The target is a PRC-barrel domain-containing protein from Nitrososphaerota.

Target sequence: MDWKEISNSKKVVRASDQRLCGNVFAEYNENIIVIQGVEIKSREYMIPKSKVDHYDGKEVYLSIPYDKLSEFDF

Starting nanobody (the binder), numbered sequentially along the chain: QVQLVESGGGLVQAGDSLRLSCAASGRTSIIEVMGWFRQAPGKERERVASIFWFEGTTDYADSVKGRFTISRDNAKRTLYLQMNTLKPEDTAVYYCAAEDVTGELYWGQGTQVTVSS

Predicted complex (target, then binder):
């Protein structure tokens, strides 16, 4: 999985229940930084790469449901 | 591709309540965040409240915490701002705003709120 390309292109992230989680803004070690919202209000998550289920070439899909994203708030 | 129309503004007295509405139409399925902004004469536009559209997490400016409540009705595609205990310093044009998944902003035309002492 090419995390540099994914973060540079700010790929969309979806939870396991298909809900929008924001975009990949950066990758650091074993985590990715996902930001939801930019202009009105932003919310940032540090999500372990181990919680990524797959990348289909367009979007990143997490192995966790949207309701669990609050556990990765930083 | 998203249209926003505010309503509910008016002239009220200090201590009164007022409820603003913002009807959204068009491609509303791509909206991530909505919010209320206000601009008083001679001042910069400021964020009043925001809500993450699907999850429902809210945030407020310090000056309105405890007095204002943002909410939404997903079925009606409508955003609300309940404004209680209004003060003269709340006088402004209030704008509805929406941000889509690409970061593009959409603005309503604004509705005037005037609070007299």
């Amino acid at each position: 999985m090419d995390w540099k390309e994914i973060s540079n292109s700010k790929k969309v992230v979806r939870a396991s229940d298909q809900r929008l989680c924001g975009n990949v803004f950066a990758e650091y070690n074993e985590n990715i930084i996902v930001i939801q919202g930019v202009e009105i209000k932003s919310r940032e998550y540090m999500i372990p790469k181990s919680k990524v289920d797959h990348y289909d070439g367009k979007e990143v899909y997490l192995s966790i449901p949207y309701d669990k994203l609050s556990e990765f708030d930083f | 591709q998203v249209q926003l129309v505010e309503s509910g503004g008016g002239l009220v007295q200090a201590g009164d309540s007022l409820r603003l509405s913002c009807a959204a139409s068009g491609r509303t399925s791509i909206i991530e965040v909505m919010g209320w902004f206000r601009q008083a004469p001679g001042k910069e536009r400021e964020r009043v409240a925001s809500i993450f559209w699907f999850e429902g997490t809210t945030d407020y400016a310090d000056s309105v915490k405890g007095r204002f409540t943002i909410s939404r009705d997903n079925a009606k595609r409508t955003l609300y701002l309940q404004m209680n205990t209004l003060k003269p310093e709340d006088t402004a044009v209030y704008y509805c705003a929406a941000e889509d998944v690409t970061g593009e902003l959409y603005w309503g035309q604004g509705t005037q709120v005037t609070v007299s002492s």

All structures and outcomes here are computed, so each verdict rests on a prediction rather than an assay.

## Design 1

What do two binder substitutions, F to T at position 54 and G to L at position 103, do to complex formation?

Result: Complex formation is predicted to be strongly favoured. In CDR2, F54 only grazes target R19, whereas the smaller T54 makes a backbone hydrogen bond to it and rests against both R19 and Y66. In CDR3, G103 hardly reaches target E39, while L103 supplies a hydrophobic side chain that meets target K10 and F25. Binder E32 and E55 also gain hydrogen bonds, to target Q36 and Y66 respectively. Either substitution could be responsible, and both carry forward as the parent for the next design.

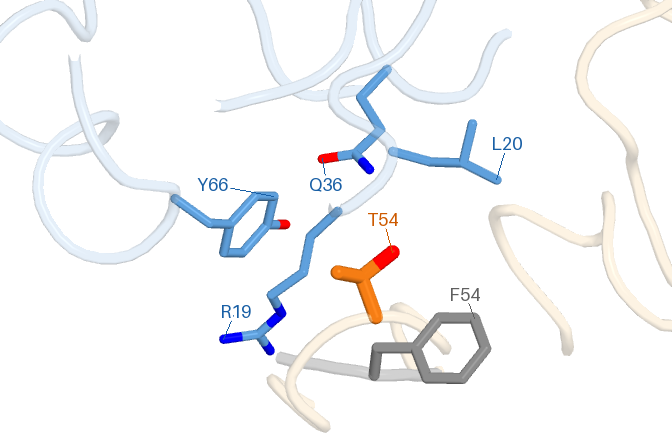
F to T at position 54 near target R19, Q36 and Y66, with the old side chain gray, the new one orange and the target blue. Each close-up shows one of several predicted models, with close polar atoms joined by dashes; the discussion ignores those that don't recur across predictions.

## Design 2

In which direction does L to K at position 103 push binding?

Result: Nowhere; predicted binding stays about level. Lysine gives up leucine's contacts with target K10 and F25, but hydrogen-bonds to N23 and touches V38. Binder T57 gains a hydrogen bond to target R43, while binder E32 loses its bonds to G22 and Q36. The exchanges seem to cancel, and the parent keeps L103.

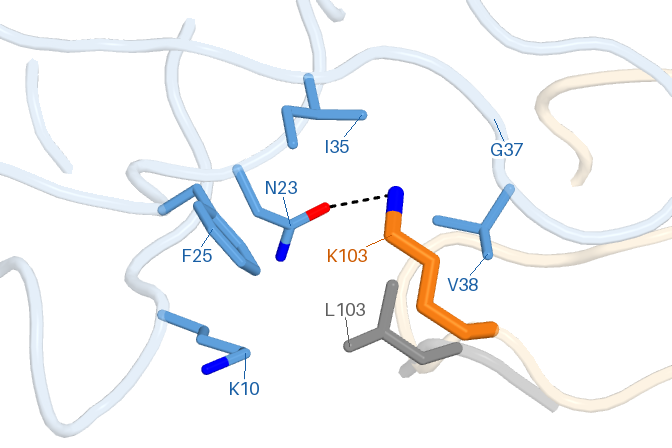
L to K at position 103, with target K10, N23, F25 and V38.

## Design 3

Is a variant with F to L at position 52 and V to D at position 101 likely to gain or lose affinity?

Result: It is predicted to lose a great deal, and has no reliable modelled pose. In the parent, F52 of CDR2 lies across target Q36, K41, S42 and R43, and V101 of CDR3 contacts target V12 and L20. Leucine may cover less surface than the ring, and aspartate would put a charge beside hydrophobic groups. The parent stays.

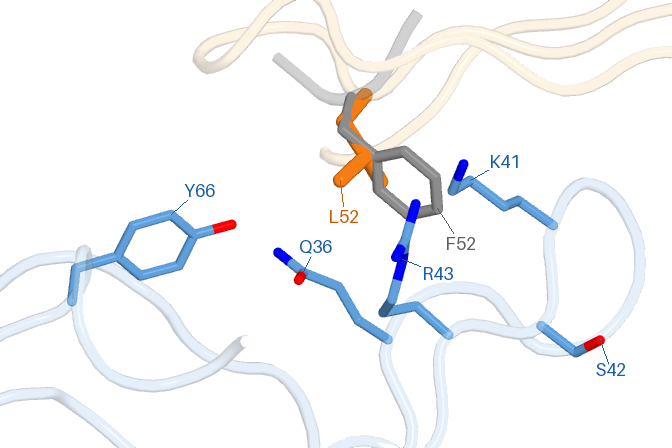
F to L at position 52, with target Q36, K41, S42 and R43.

## Design 4

Do V to R at position 33 and G to A at position 35 amount to a gain, a loss or a neutral change?

Result: A large predicted loss, with no trustworthy placement of the binder. In the parent, both CDR1 residues adjoin target I40, V33 firmly and G35 only just. A long, charged arginine seems ill-suited to that hydrophobic loop residue, and alanine may add crowding. Neither is kept.

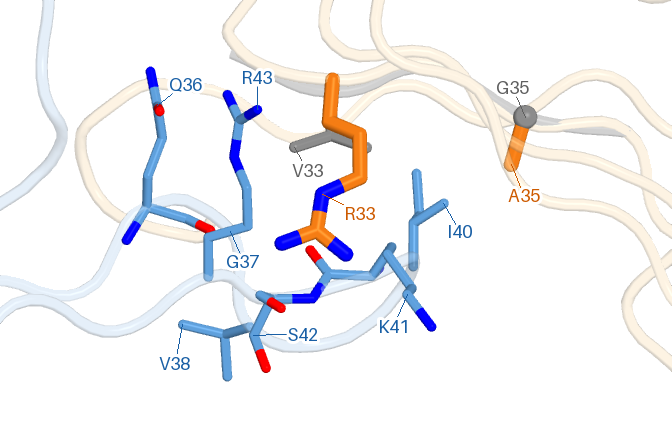
V to R at position 33 and G to A at position 35, laid onto the parent's pose near target I40.

## Design 5

How does complex formation respond to F to Y at position 52 and T to D at position 57?

Result: It is predicted to be strongly disfavoured, and the parent stands. Y52 retains most of the ring's contacts and adds hydrogen bonds to the target backbone at Q36, K41 and R43. In the same loop, D57 turns a faint contact with target R43 into a salt bridge. However, binder T54 loses its backbone bond to R19 and its packing against Y66, and binder E32 loses its bond to Q36. New polar contacts may not repay what they disturb.

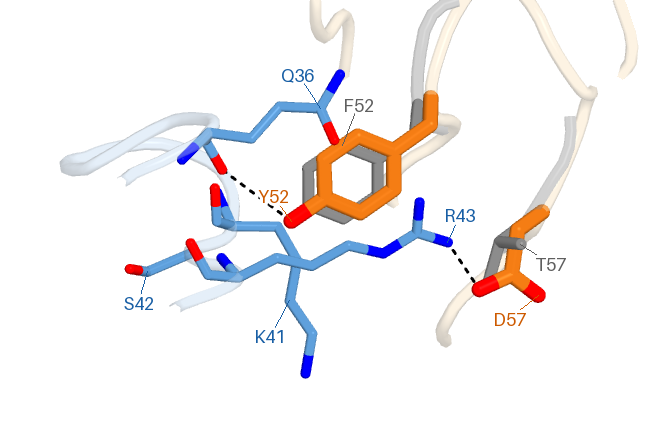
F to Y at position 52 and T to D at position 57, with target Q36, K41 and R43.

## Design 6

Which way do I to V at position 30 and G to A at position 35 move binding?

Result: Downward, in the prediction. CDR1 position 30 only brushes target L20 with either side chain. A35 now presses against target I40, but binder A97 loses its contact there, suggesting that the methyl group competes for limited space. Binder R47 gains a hydrogen bond to the I40 backbone, while binder E32 loses one to target G22. The parent is unchanged.

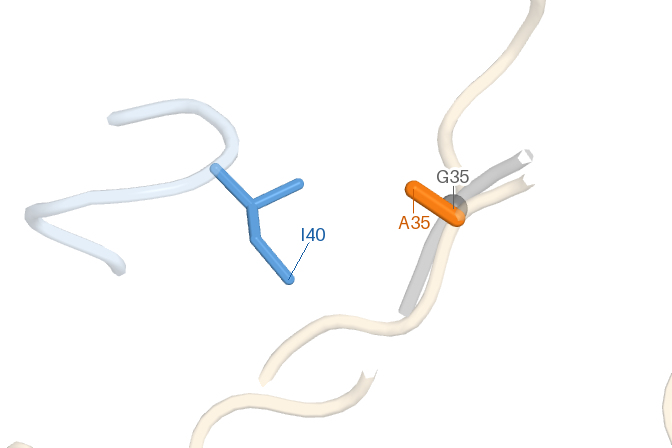
G to A at position 35, beside target I40.

## Design 7

Should affinity rise or fall with V to I at position 33 and F to I at position 52?

Result: It is expected to fall sharply. I33 extends valine's contact with target I40 to G37 and S42, but I52 keeps only Q36, letting go of target K41, S42 and R43. Other contacts rearrange, including the loss of binder T54's backbone bond to R19. A branched side chain may be a poor replacement for the flat ring, though position 33 could share the blame. Both are dropped.

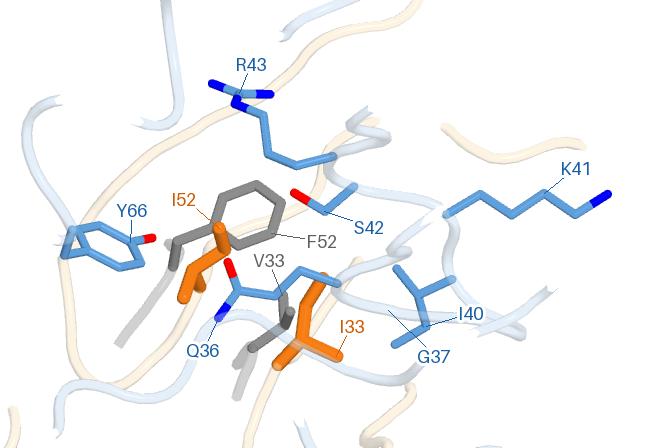
V to I at position 33 and F to I at position 52, with target Q36, I40, K41 and R43.

## Design 8

How would you label E to Y at position 32: gain, loss or neutral?

Result: A predicted gain. In CDR1, E32 hydrogen-bonds to target Q36 and the G22 backbone. Y32 keeps the bond to G22, forms one with N23, and lays its ring against target L20, G22, N23 and Q36. Binder T54 now bonds to Q36, and binder L103 reaches N23. Tyrosine probably suits this patch because it adds broad packing while still making polar contacts. This design becomes the parent.

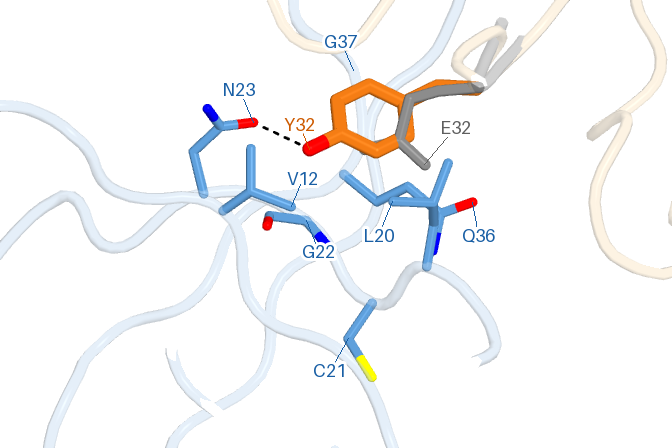
E to Y at position 32, with target L20, G22, N23 and Q36.

## Design 9

What follows for complex formation from S to F at position 50 and L to N at position 103?

Result: It is predicted to be heavily disfavoured, and the model settles on no dependable pose. S50 of CDR2 sits at the edge of contact with target I40 and K41, where a phenyl ring may not fit. Asparagine might also forfeit leucine's packing against target N23 and F25. The effects cannot be separated, and the parent remains.

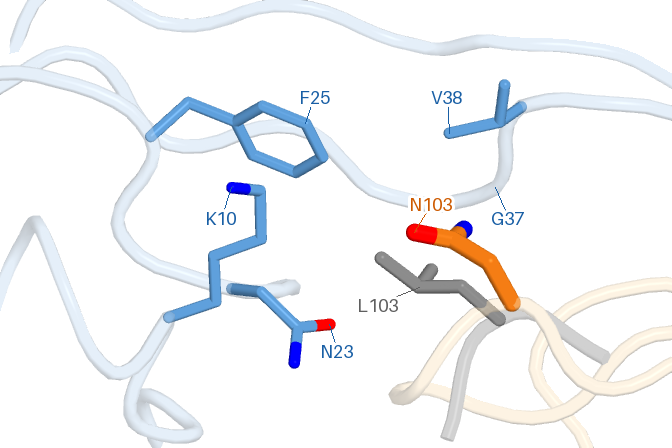
L to N at position 103, laid onto the parent's pose near target N23 and F25.

## Design 10

Where does Y to F at position 32 take binding?

Result: Steeply downward, by prediction. F32 still lies against target L20, G22 and Q36, but loses contact with N23 and the hydrogen bonds to G22 and N23. Binder T54 also loses its bond to Q36, and binder L103 leaves F25. Only a hydroxyl has been removed, so a ring alone appears insufficient here. Y32 stays.

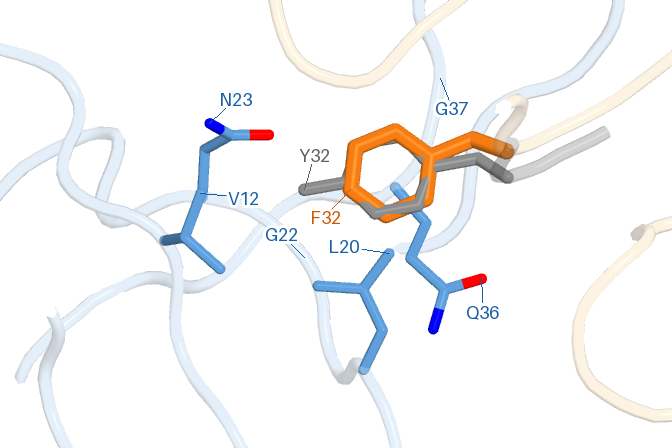
Y to F at position 32, with target L20, G22, N23 and Q36.

## Design 11

Is affinity likely to grow or shrink with L to P at position 103?

Result: It is predicted to shrink. Leucine reaches target N23 and F25, whereas proline makes no lasting contact with the target. Its short ring probably lacks the reach and may also constrain CDR3. Binder F52 loses touch with target S42, and binder T54 loses its bond to Q36. The parent retains leucine.

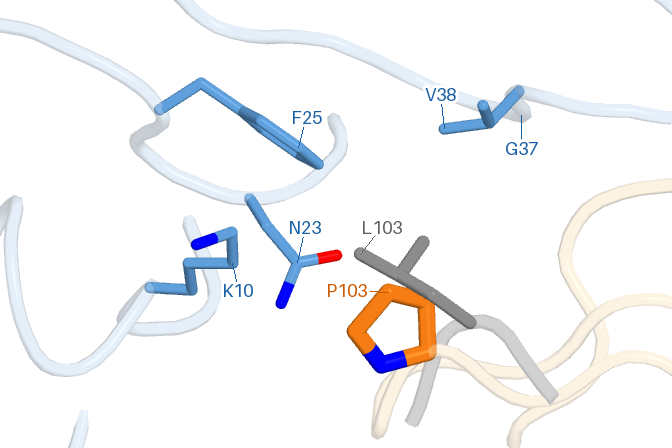
L to P at position 103, with target N23, F25 and V38.

## Design 12

Do M to T at position 34 and F to Q at position 52 make a gain, a loss or neither?

Result: A large predicted loss. CDR1 position 34 has only marginal contact with target I40 before and after. Q52 replaces the ring's broad packing with hydrogen bonds to target Q36 and Y66. The binder shifts, and its T54 loses bonds to R19, Q36 and Y66. Removing the ring is a plausible cause, though T34 could also disturb the nanobody's core. Neither carries forward.

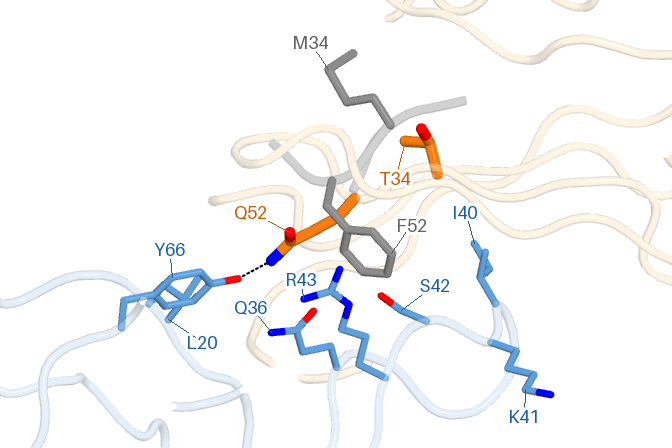
M to T at position 34 and F to Q at position 52, with target Q36, I40, R43 and Y66.

## Design 13

What does G to H at position 35 mean for complex formation?

Result: Complex formation is predicted to be strongly disfavoured, with no credible pose. Glycine has no side chain and only skims target I40. Histidine probably fills space that I40 needs, so slight contact need not mean spare room. The parent keeps G35.

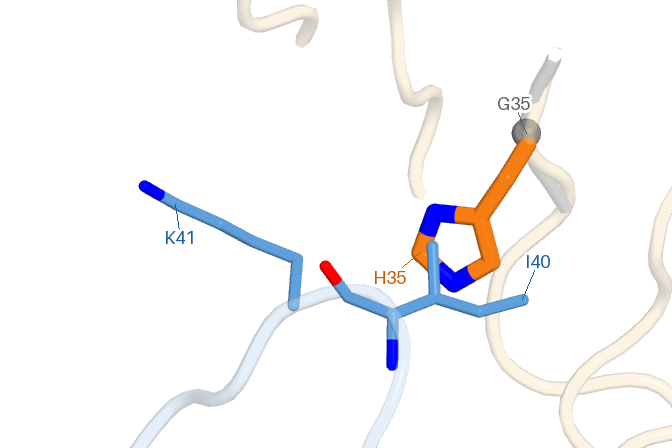
G to H at position 35, laid onto the parent's pose near target I40 and K41.

## Design 14

In which direction do I to V at position 30 and G to D at position 35 send binding?

Result: Far downward in the prediction, with the binder's placement uncertain. The parent's I30 only grazes target L20. V30 alongside A35 gave a milder predicted loss, which points to aspartate as the added problem, probably through bulk and charge beside target I40. The parent stays.

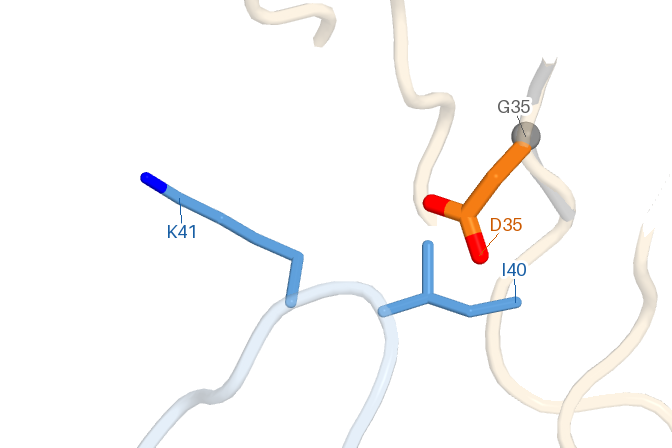
G to D at position 35, laid onto the parent's pose near target I40 and K41.

## Design 15

Is a variant with I to S at position 30 and L to H at position 103 likely to gain or lose affinity?

Result: It is predicted to gain. S30, like isoleucine, scarcely meets target L20. Where leucine touches target N23 and F25, H103 hydrogen-bonds to N23 and the I35 backbone and nestles against F25, I35, Q36 and V38. Binder T54 gains packing against R19 but loses its bonds to Q36 and Y66. A polar ring seems well matched to this mixed surface, although histidine is not tested alone. Both substitutions enter the new parent.

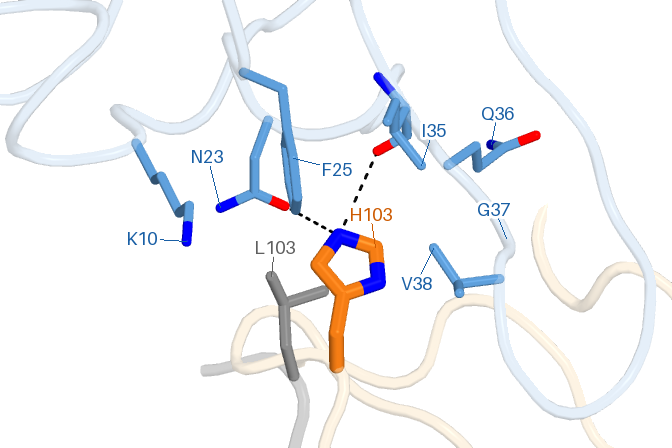
L to H at position 103, with target N23, F25, I35, Q36 and V38.

## Design 16

Which label fits S to R at position 50: gain, loss or neutral?

Result: Loss, predicted to be large, with no convincing pose. The small serine lies just within reach of target I40 and K41. Arginine would add bulk and positive charge near K41, which already has binder R47 close by. Crowding would explain both this result and the one with F50. The parent keeps S50.

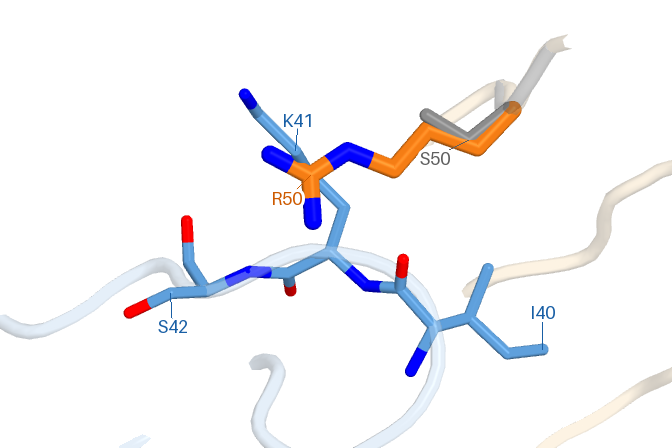
S to R at position 50, laid onto the parent's pose near target I40, K41 and S42.

## Design 17

How does E to W at position 55 affect complex formation?

Result: It is predicted to be strongly disfavoured, and no pose can be trusted. In CDR2, E55 forms a salt bridge with target R43, and both touches and hydrogen-bonds to Y66 on a target helix. Tryptophan cannot supply the negative charge and may be too large. E55 is retained.

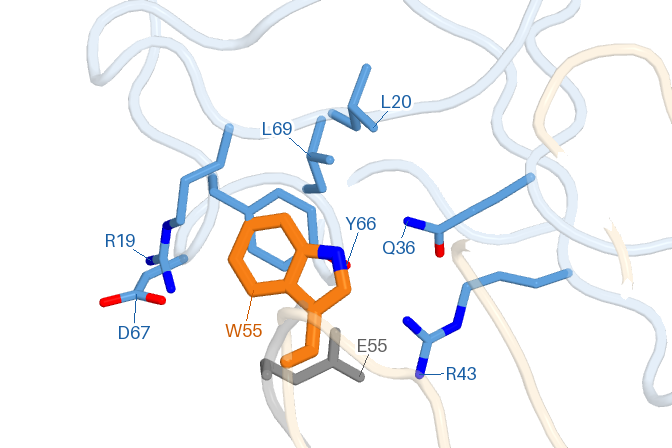
E to W at position 55, laid onto the parent's pose near target R43 and Y66.

## Design 18

Which way do Y to W at position 32 and F to Y at position 52 push binding?

Result: Sharply downward, as modelled. W32 contacts target G22, N23, Q36 and G37, but loses L20 and tyrosine's hydrogen bonds. Y52 keeps the ring's packing and adds bonds to the target backbone from K41 to R43, while binder H103 loses its hold on target I35. The missing hydroxyl at position 32 echoes the F32 result, but Y52 may contribute too. The parent stands.

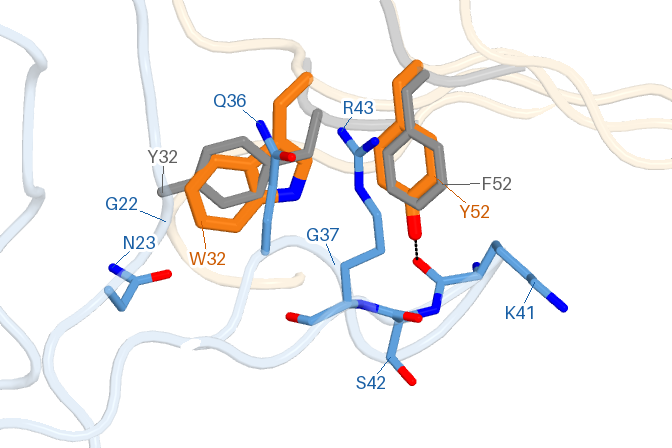
Y to W at position 32 and F to Y at position 52, with target G22, N23, Q36, K41 and R43.

## What this target wants from a binder

The best design is design 15, which carries S30, Y32, T54 and H103. Its interface is modelled with confidence, and it is predicted to bind far better than the starting nanobody.

Final sequence: QVQLVESGGGLVQAGDSLRLSCAASGRTSSIYVMGWFRQAPGKERERVASIFWTEGTTDYADSVKGRFTISRDNAKRTLYLQMNTLKPEDTAVYYCAAEDVTHELYWGQGTQVTVSS

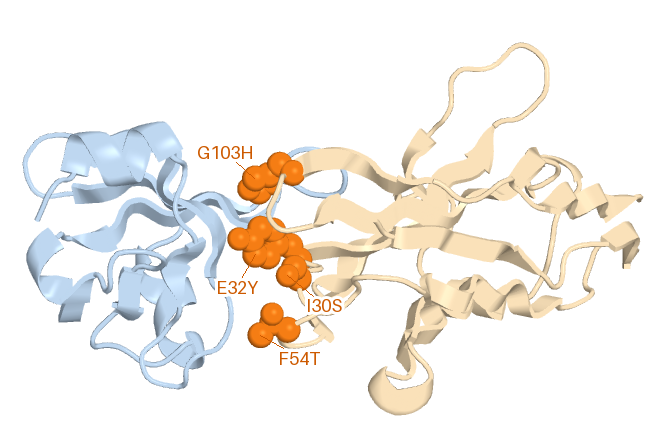
The whole final complex, with the target pale blue, the binder pale orange and the side chains that differ from the start as orange spheres.

The predictions favour side chains that both pack and hydrogen-bond along the target strands around G22, N23, F25 and Q36. Tyrosine at binder position 32 is the clearest case. Position 103 appears to need reach: leucine and lysine fare alike, proline does worse, and histidine belongs to the best design.

The modelled interface surrounds target I40 with binder V33, F37, R47 and L105, while binder E99 hydrogen-bonds to the target backbone from V38 to I40. Nearby, the predictions favour glycine at binder position 35 and a small residue at 50. Binder V101 offers a hydrophobic contact to target V12.

In CDR2, they favour phenylalanine at 52, although its replacements are only tested alongside other substitutions. The smaller T54 fits against target R19 and Y66, and acidic E55 and D59 pair with target R43 and K41 respectively.

The predictions argue against adding bulk or charge beside target I40, removing the hydroxyl of binder Y32 or the charge of binder E55, and buying new polar contacts at the expense of those already in place.